The surface this binder covered combined a stretch of β-sheet, where small side chains left room for larger ones to settle, with neighbouring helices and loops rich in acidic residues. It belonged to a GNAT-family acetyltransferase from Natronoarchaeaceae, and the binder was a helical miniprotein of 93 residues.

Target: MECELPDMAAVTIRDAVPADVEGITRVAEQGWTTAYNEVLDDATIEAALAEWYDPSLTRERIADDDVTYLVAVQGDTVVGYASGAAVDDAVVGLGSIYVLPDHWGEGIGTTLLSEFETRWATHGYNVIQLYALADNDIGQSFYRARGYEAVDTRETDLFGETVTDRQYRKELQERKQPTQ

Starting binder: SEIIKEKLKAIKALKAMLRLLELKENDEKVIKQIKEDIKAIKKKEFKERVEDIFKKFKEVLKKLKDGAGDAEEKRREAMAEIRTFMFQLKFRQ

Modelled complex:
């Protein structure tokens, strides 16, 4: 018996469906709590989850043809997600990307981000942009390791809490299709 | 919740404007529906921002019809403003 082999349940990336809403909410709750418990007030985290991960809004984003909403699935479990939409001519916003904390270090975040980038590059988009809190060292390191560069810094209000956001951008290499 | 319903109303109006700008179409039936959808927004902050965008949207449609030299630049600017606000309504900014 090969007891030391990795779990046979592979992680797959697919478009989200409405049945994924509960799993996405669970990933968001754990991801926000783990990423920001030392950075944001608990009340701020609770308000953000309530506003941006309400099941109705999540269903709307999943059904929205203009939104890319991806889930990473292991067996029947959603273990991560990424979502975003165009914000300008040839520019895409990555709205969120989270992985269950127990699954960090398994390459799931990288796989989600790569698929997100590939899909938008295939549709002629040249730039992905996103915001990360300046105090979120893990998130910023993740993006920098994958070719994102900080291009702006701003202060903003997050449910009554002043935070410093950094804008990151990455230029995608557009794949040129052969001329027929 | 009530905030979510208001977001969805705003998104509906914004998507309709974006589509007309993408297609460079002056569809009176769609524009009338956009006006009614904006009227249904009760949250003041959302309604005011969507109304401001709608005003710019109508100015762009007129510039496109008139062949104004800056029409394409203004179209792109209006589309970016629409996409930005929809993104803010859908995601953490």

All structures and binding outcomes here came from computation, with nothing measured at the bench.

At the start, the binder's first helix lay along the target from Glu51 to Asp64, while its fourth helix and tail placed Phe87 and Phe91 on the sheet. Each trial mutated the current lead, meaning the best binder so far, and was compared with it.

Trial 1 changed arginine 83 to tryptophan and arginine 92 to proline, and predicted affinity fell. On the fourth helix, Trp83 kept contact with target Val87 but traded Ala86 for Asp88 and Asp89. In the tail, Pro92 still met target Trp32 and Trp52 and added Tyr53, but lost the salt bridge to Asp165. Either mutation could have been responsible.

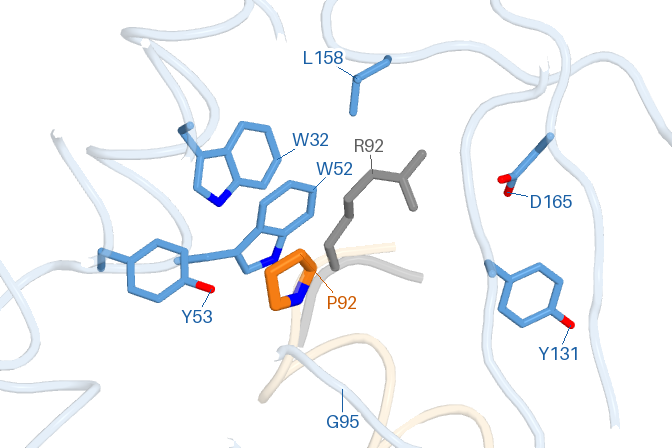
Arginine 92 to proline, with the old side chain gray, the new one orange and target residues, including Trp32, Trp52 and Asp165, blue. Only one of the repeated predictions is pictured each time, with dashes for its possible hydrogen bonds; the text counts only contacts that most of the models share.

Trial 2, aspartate 52 to glutamate with methionine 86 to lysine, scored above the start and became the current lead. Binder position 52, on the third helix, had no lasting contact in either form. Met86 had none either, but Lys86 reached from the fourth helix to form salt bridges with target Asp64 and Asp66. Binder Lys90 also gained a bridge to target Glu60, while binder Lys15 lost its bridge to Asp64. Placing a positive charge against that acidic loop was the likeliest benefit, though it was not tested alone.

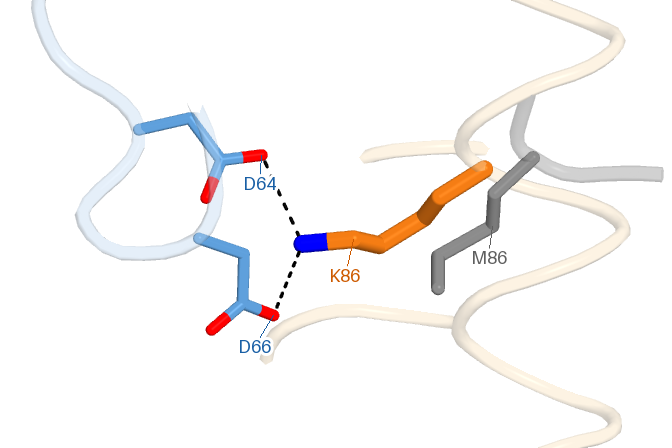
Methionine 86 to lysine, beside target Asp64 and Asp66.

In trial 3, threonine 84 to serine and lysine 90 to arginine left predicted binding about the same, and neither was kept. Ser84 lost the threonine's hydrogen bond to the backbone of target Val87. Arg90 preserved the bridges to target Glu60 and Asp64 and added packing against Asp64 and Val67, so a loss and a gain may have cancelled.

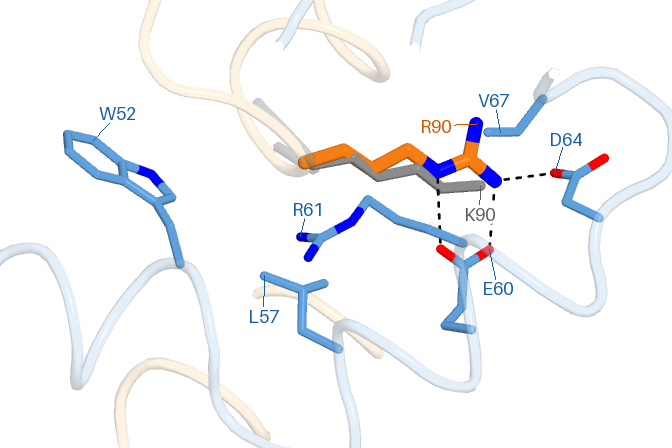
Lysine 90 to arginine, among target Glu60, Arg61, Asp64 and Val67.

Trial 4 took lysine 15 to tyrosine and glutamine 93 to tyrosine, and scored far below the current lead. Lys15, on the first helix, had paired with target Glu60, and the terminal Gln93 had grazed target Tyr131 and Arg154. The variant could not be placed reliably on the target, so there were no new contacts to explain the drop.

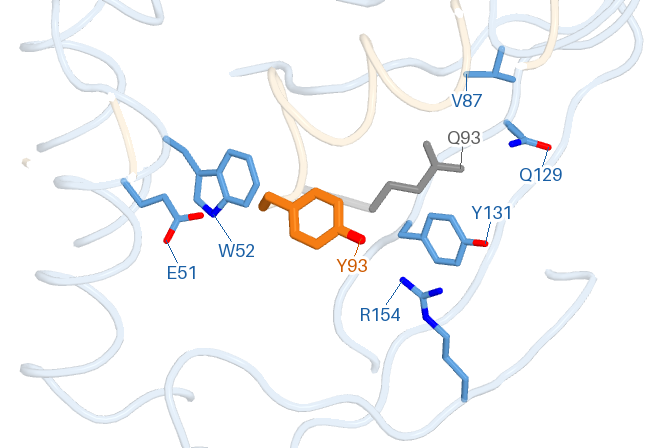
Glutamine 93 to tyrosine, overlaid on the earlier design's pose near target Tyr131 and Arg154.

With isoleucine 4 to valine and phenylalanine 91 to tryptophan in trial 5, predicted affinity rose, and both mutations were carried forward. Val4 rested on target Glu51 and Asp54, as the isoleucine had. Trp91 retained contact with target Arg61, Ser83, Gly84 and Gly95, extended to Val67 and Ala85, and hydrogen-bonded to Ser83. Glycines leave a sheet's backbone open to a broad ring, which made tryptophan a plausible fit, but this pair could not show which mutation helped.

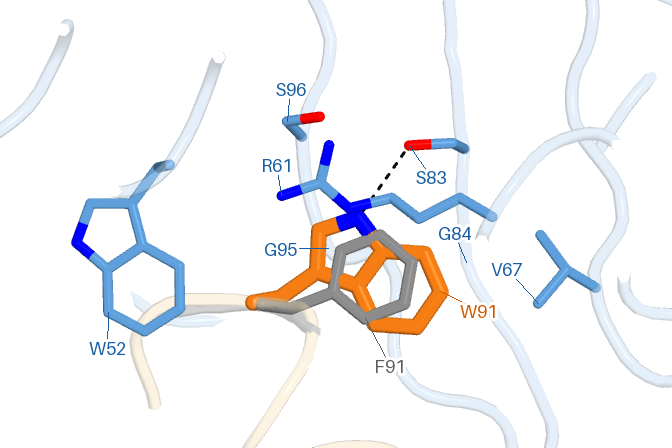
Phenylalanine 91 to tryptophan, with target Arg61, Val67, Ser83, Gly84 and Gly95.

Trial 6 combined arginine 76 to lysine with phenylalanine 87 to histidine and scored level with the current lead, which stayed in place. Either residue at 76 only brushed target Asp89. His87 still covered target Ala85, Val87 and Gly93, exchanging contact with Gly95 for a hydrogen bond to the Gly93 backbone, apparently an even trade.

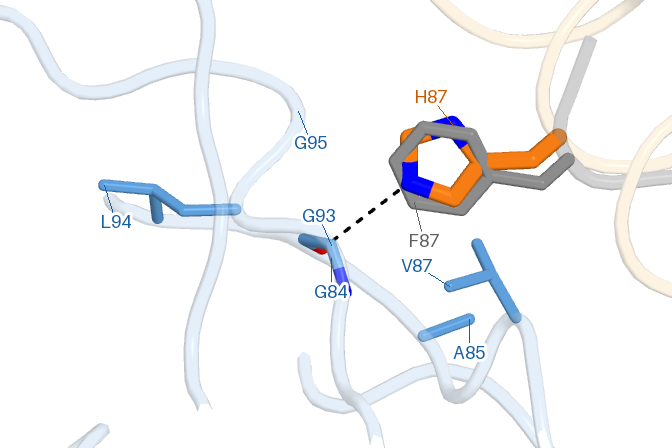
Phenylalanine 87 to histidine, over target Ala85, Val87, Gly93 and Gly95.

Trial 7 made a single mutation, lysine 90 to tyrosine, and predicted binding was stronger, so this became the current lead. The salt bridges to target Glu60 and Asp64 disappeared, but the ring lay against Leu57, Glu60, Arg61, Asp64 and Val67. Tyr90 also hydrogen-bonded to target Asp64 and kept the backbone hydrogen bond to Arg61, while binder Gln93 gained a backbone hydrogen bond to target Arg154. Even beside acidic residues, broad packing with a polar tip seemed worth more than a charge, perhaps because water weakens exposed salt bridges.

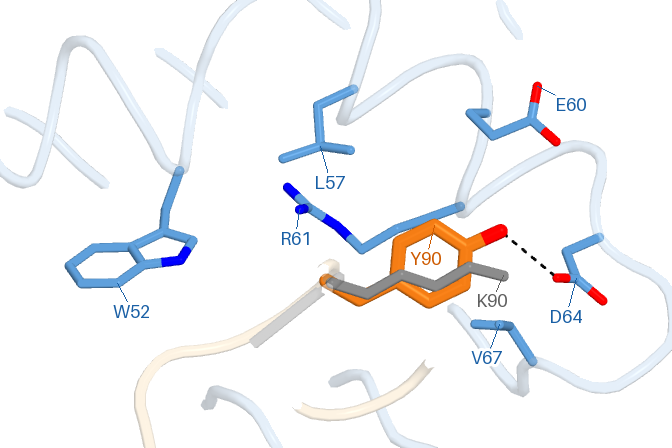
Lysine 90 to tyrosine, with target Leu57, Glu60, Arg61, Asp64 and Val67.

After valine 4 to leucine and arginine 83 to aspartate in trial 8, predicted affinity fell sharply. Leu4 shifted from target Glu51 to Leu57 while keeping Asp54, and binder Gln93 lost its hold on target Tyr131 and Arg154. Asp83 still touched target Val87, but its negative charge may have been unwelcome near Asp88 and Asp89. The contacts alone did not settle the cause.

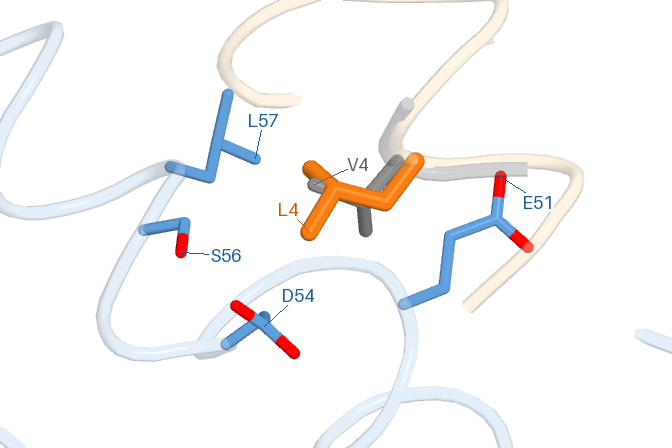
Valine 4 to leucine, near target Glu51, Asp54 and Leu57.

Trial 9 paired lysine 7 to valine with arginine 92 to leucine, and predicted binding was much weaker. Val7 lost the salt bridge to target Glu51. Leu92 gave up target Trp52, Leu158 and the Asp165 bridge, touching Tyr131 instead. The first helix found new polar partners but shed packing at binder Ile3, Val4 and Leu8, suggesting a disturbance beyond the mutated sites.

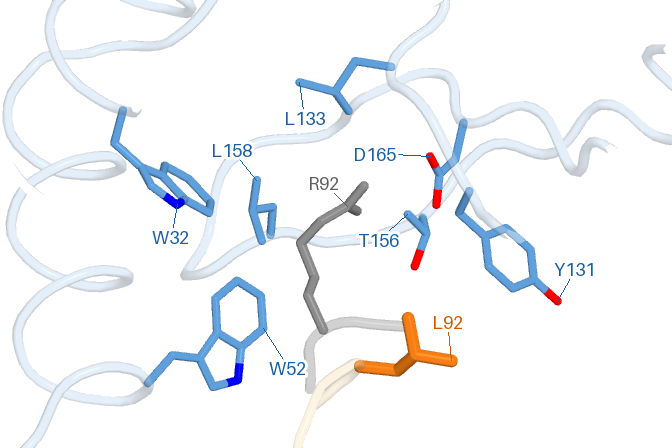
Arginine 92 to leucine, amid target Trp52, Tyr131, Leu158 and Asp165.

Trial 10, tryptophan 91 to phenylalanine plus glutamine 93 to arginine, made little difference to predicted affinity and was not kept. Phe91 lost target Val67, Ala85 and the Ser83 hydrogen bond but still covered the glycines. Arg93 left target Tyr131 and Arg154 for glancing contact with Glu51, Trp52 and Leu158.

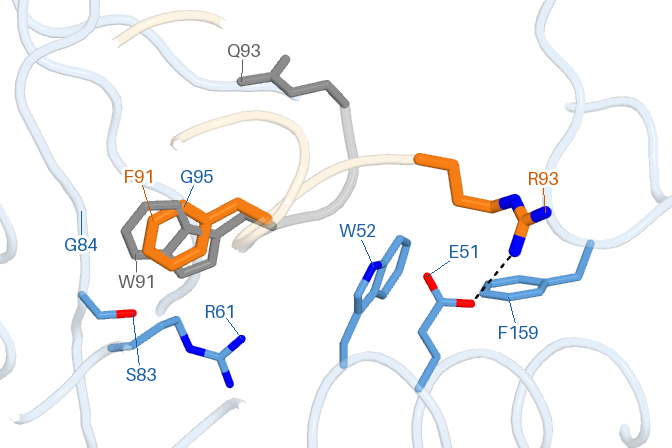
Tryptophan 91 to phenylalanine and glutamine 93 to arginine, with target Glu51, Trp52, Arg61, Gly84 and Gly95.

Glutamine 93 to arginine alone, in trial 11, scored on a par with the current lead and did not replace it. This time Arg93 formed a salt bridge with target Asp165 in place of the Tyr131 and Arg154 contacts. The chain end appeared able to switch partners at little cost.

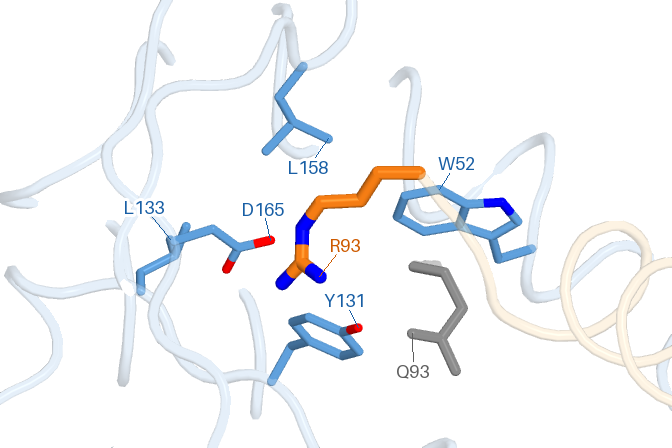
Glutamine 93 to arginine near target Tyr131 and Asp165, with the old binder overlaid on the new pose.

Trial 12 changed glutamate 22 to serine and arginine 92 to tryptophan; predicted binding held steady, and the current lead remained. Ser22 removed a negative charge from beside target Asp66. Trp92 lost the bridge to target Asp165 but kept Trp52 and Leu158 and added Leu133 and Val163. That bridge was evidently dispensable here, perhaps offset by hydrophobic packing or reduced repulsion.

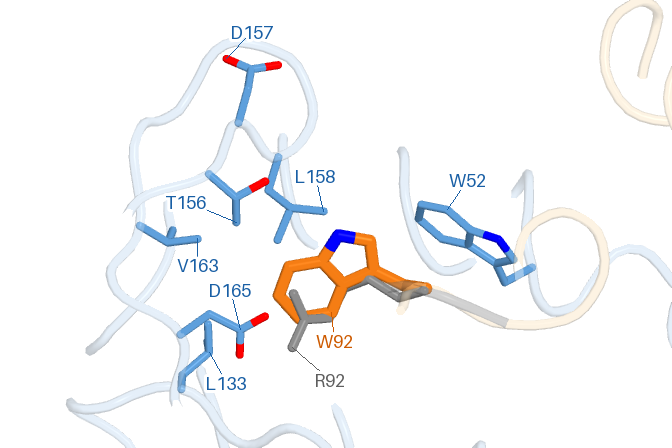
Arginine 92 to tryptophan, among target Trp52, Leu133, Leu158, Val163 and Asp165.

Leucine 89 to tyrosine with tryptophan 91 to alanine, in trial 13, scored below the current lead. Position 89 stayed at the fringe, by target Leu57. Ala91 lost nearly all the ring's contacts and only skimmed target Gly95, making the uncovered sheet the more likely cause.

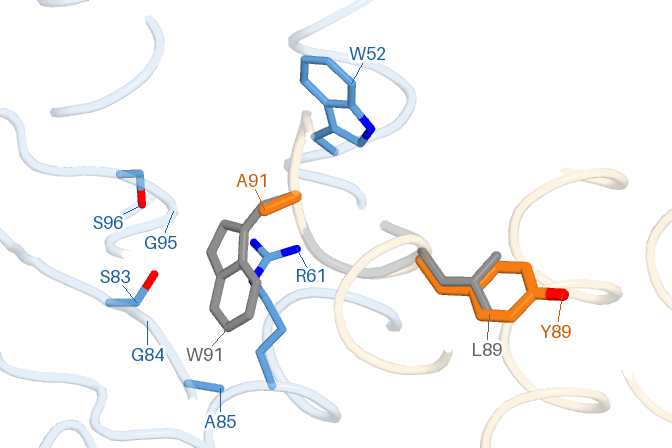
Tryptophan 91 to alanine and leucine 89 to tyrosine, with target Arg61, Ser83, Gly84 and Gly95.

Trial 14 tested tryptophan 91 to phenylalanine alone, and predicted affinity was essentially unchanged, so tryptophan stayed. Phe91 held target Arg61, Ser83, Gly84 and Gly95 without the hydrogen bond. Tryptophan's extra contacts thus seemed to add little in this background, a reason not to credit it alone for trial 5.

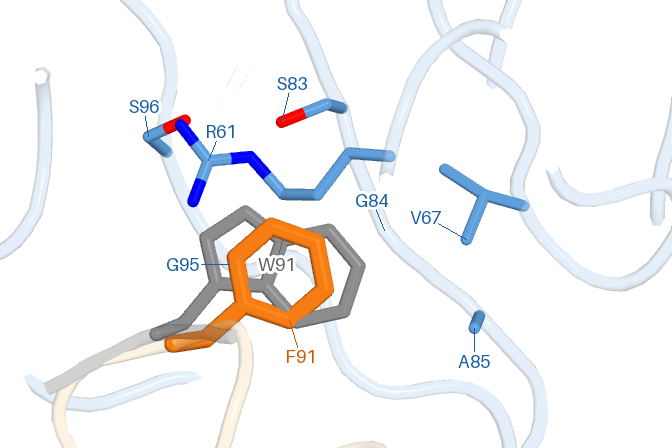
Tryptophan 91 to phenylalanine, over target Val67, Ser83, Gly84, Ala85 and Gly95.

In trial 15, lysine 7 to arginine roughly tied with the current lead and was set aside. Arg7 kept the salt bridge to target Glu51 and moved its packing to Trp52, so either positive side chain appeared to serve.

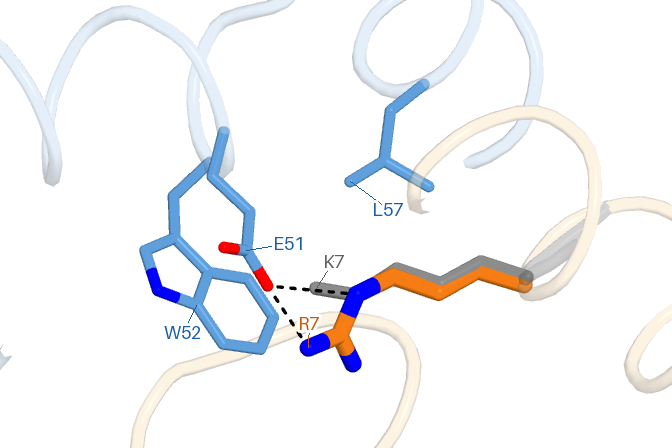
Lysine 7 to arginine, beside target Glu51, Trp52 and Leu57.

Trial 16, leucine 18 to tyrosine, hardly moved predicted binding and was not adopted. Both side chains barely reached from the first helix to target Asp66. Binder Lys15 lost packing on target Asp64, and binder Arg76 its bridge to target Asp89, without evident cost.

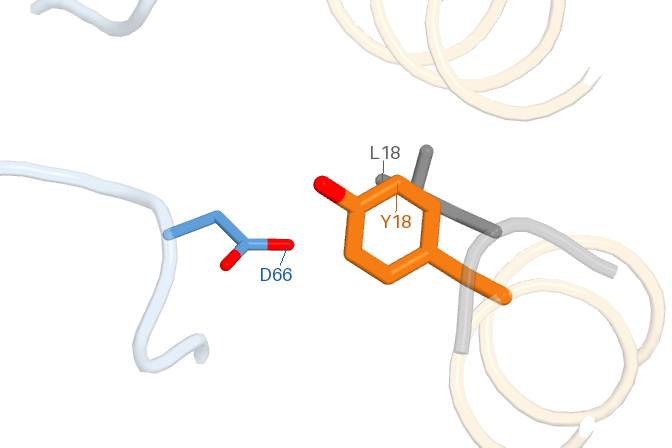
Leucine 18 to tyrosine, near target Asp66.

The best design was therefore that of trial 7, which scored far above the start. It carried isoleucine 4 to valine, aspartate 52 to glutamate, methionine 86 to lysine, lysine 90 to tyrosine and phenylalanine 91 to tryptophan.

Final binder: SEIVKEKLKAIKALKAMLRLLELKENDEKVIKQIKEDIKAIKKKEFKERVEEIFKKFKEVLKKLKDGAGDAEEKRREAMAEIRTFKFQLYWRQ

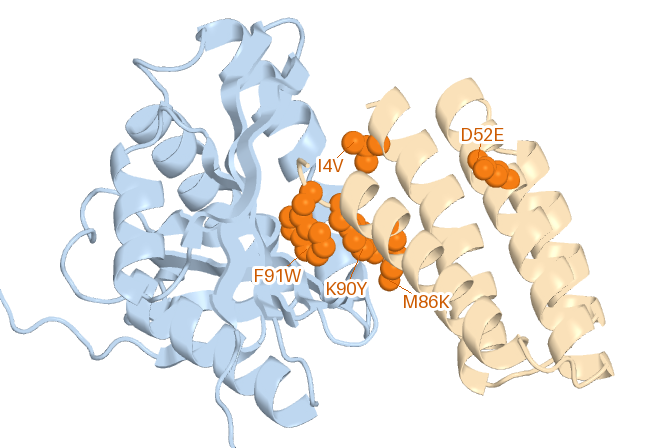
The whole final complex, with the target pale blue, the binder pale orange and side chains that differ from the start as orange spheres.

The predictions favored an interface carried by aromatic rings at binder positions 87, 90 and 91. Tyrosine at 90, against the target's helix and acidic loop, was the only gain traced to a single mutation. Tryptophan or phenylalanine suited 91, over the sheet's glycines, and phenylalanine or apparently histidine suited 87. Around those rings, the better designs had lysine at 86 facing target Asp64 and Asp66, lysine or arginine at 7 facing target Glu51, valine at 4, and a large side chain at 92, arginine or tryptophan, against target Trp52 and Leu158. The changes to avoid, each seen only alongside another mutation, were alanine at 91, proline or leucine at 92, aspartate or tryptophan at 83, leucine at 4, valine at 7, and the pair of tyrosines at 15 and 93.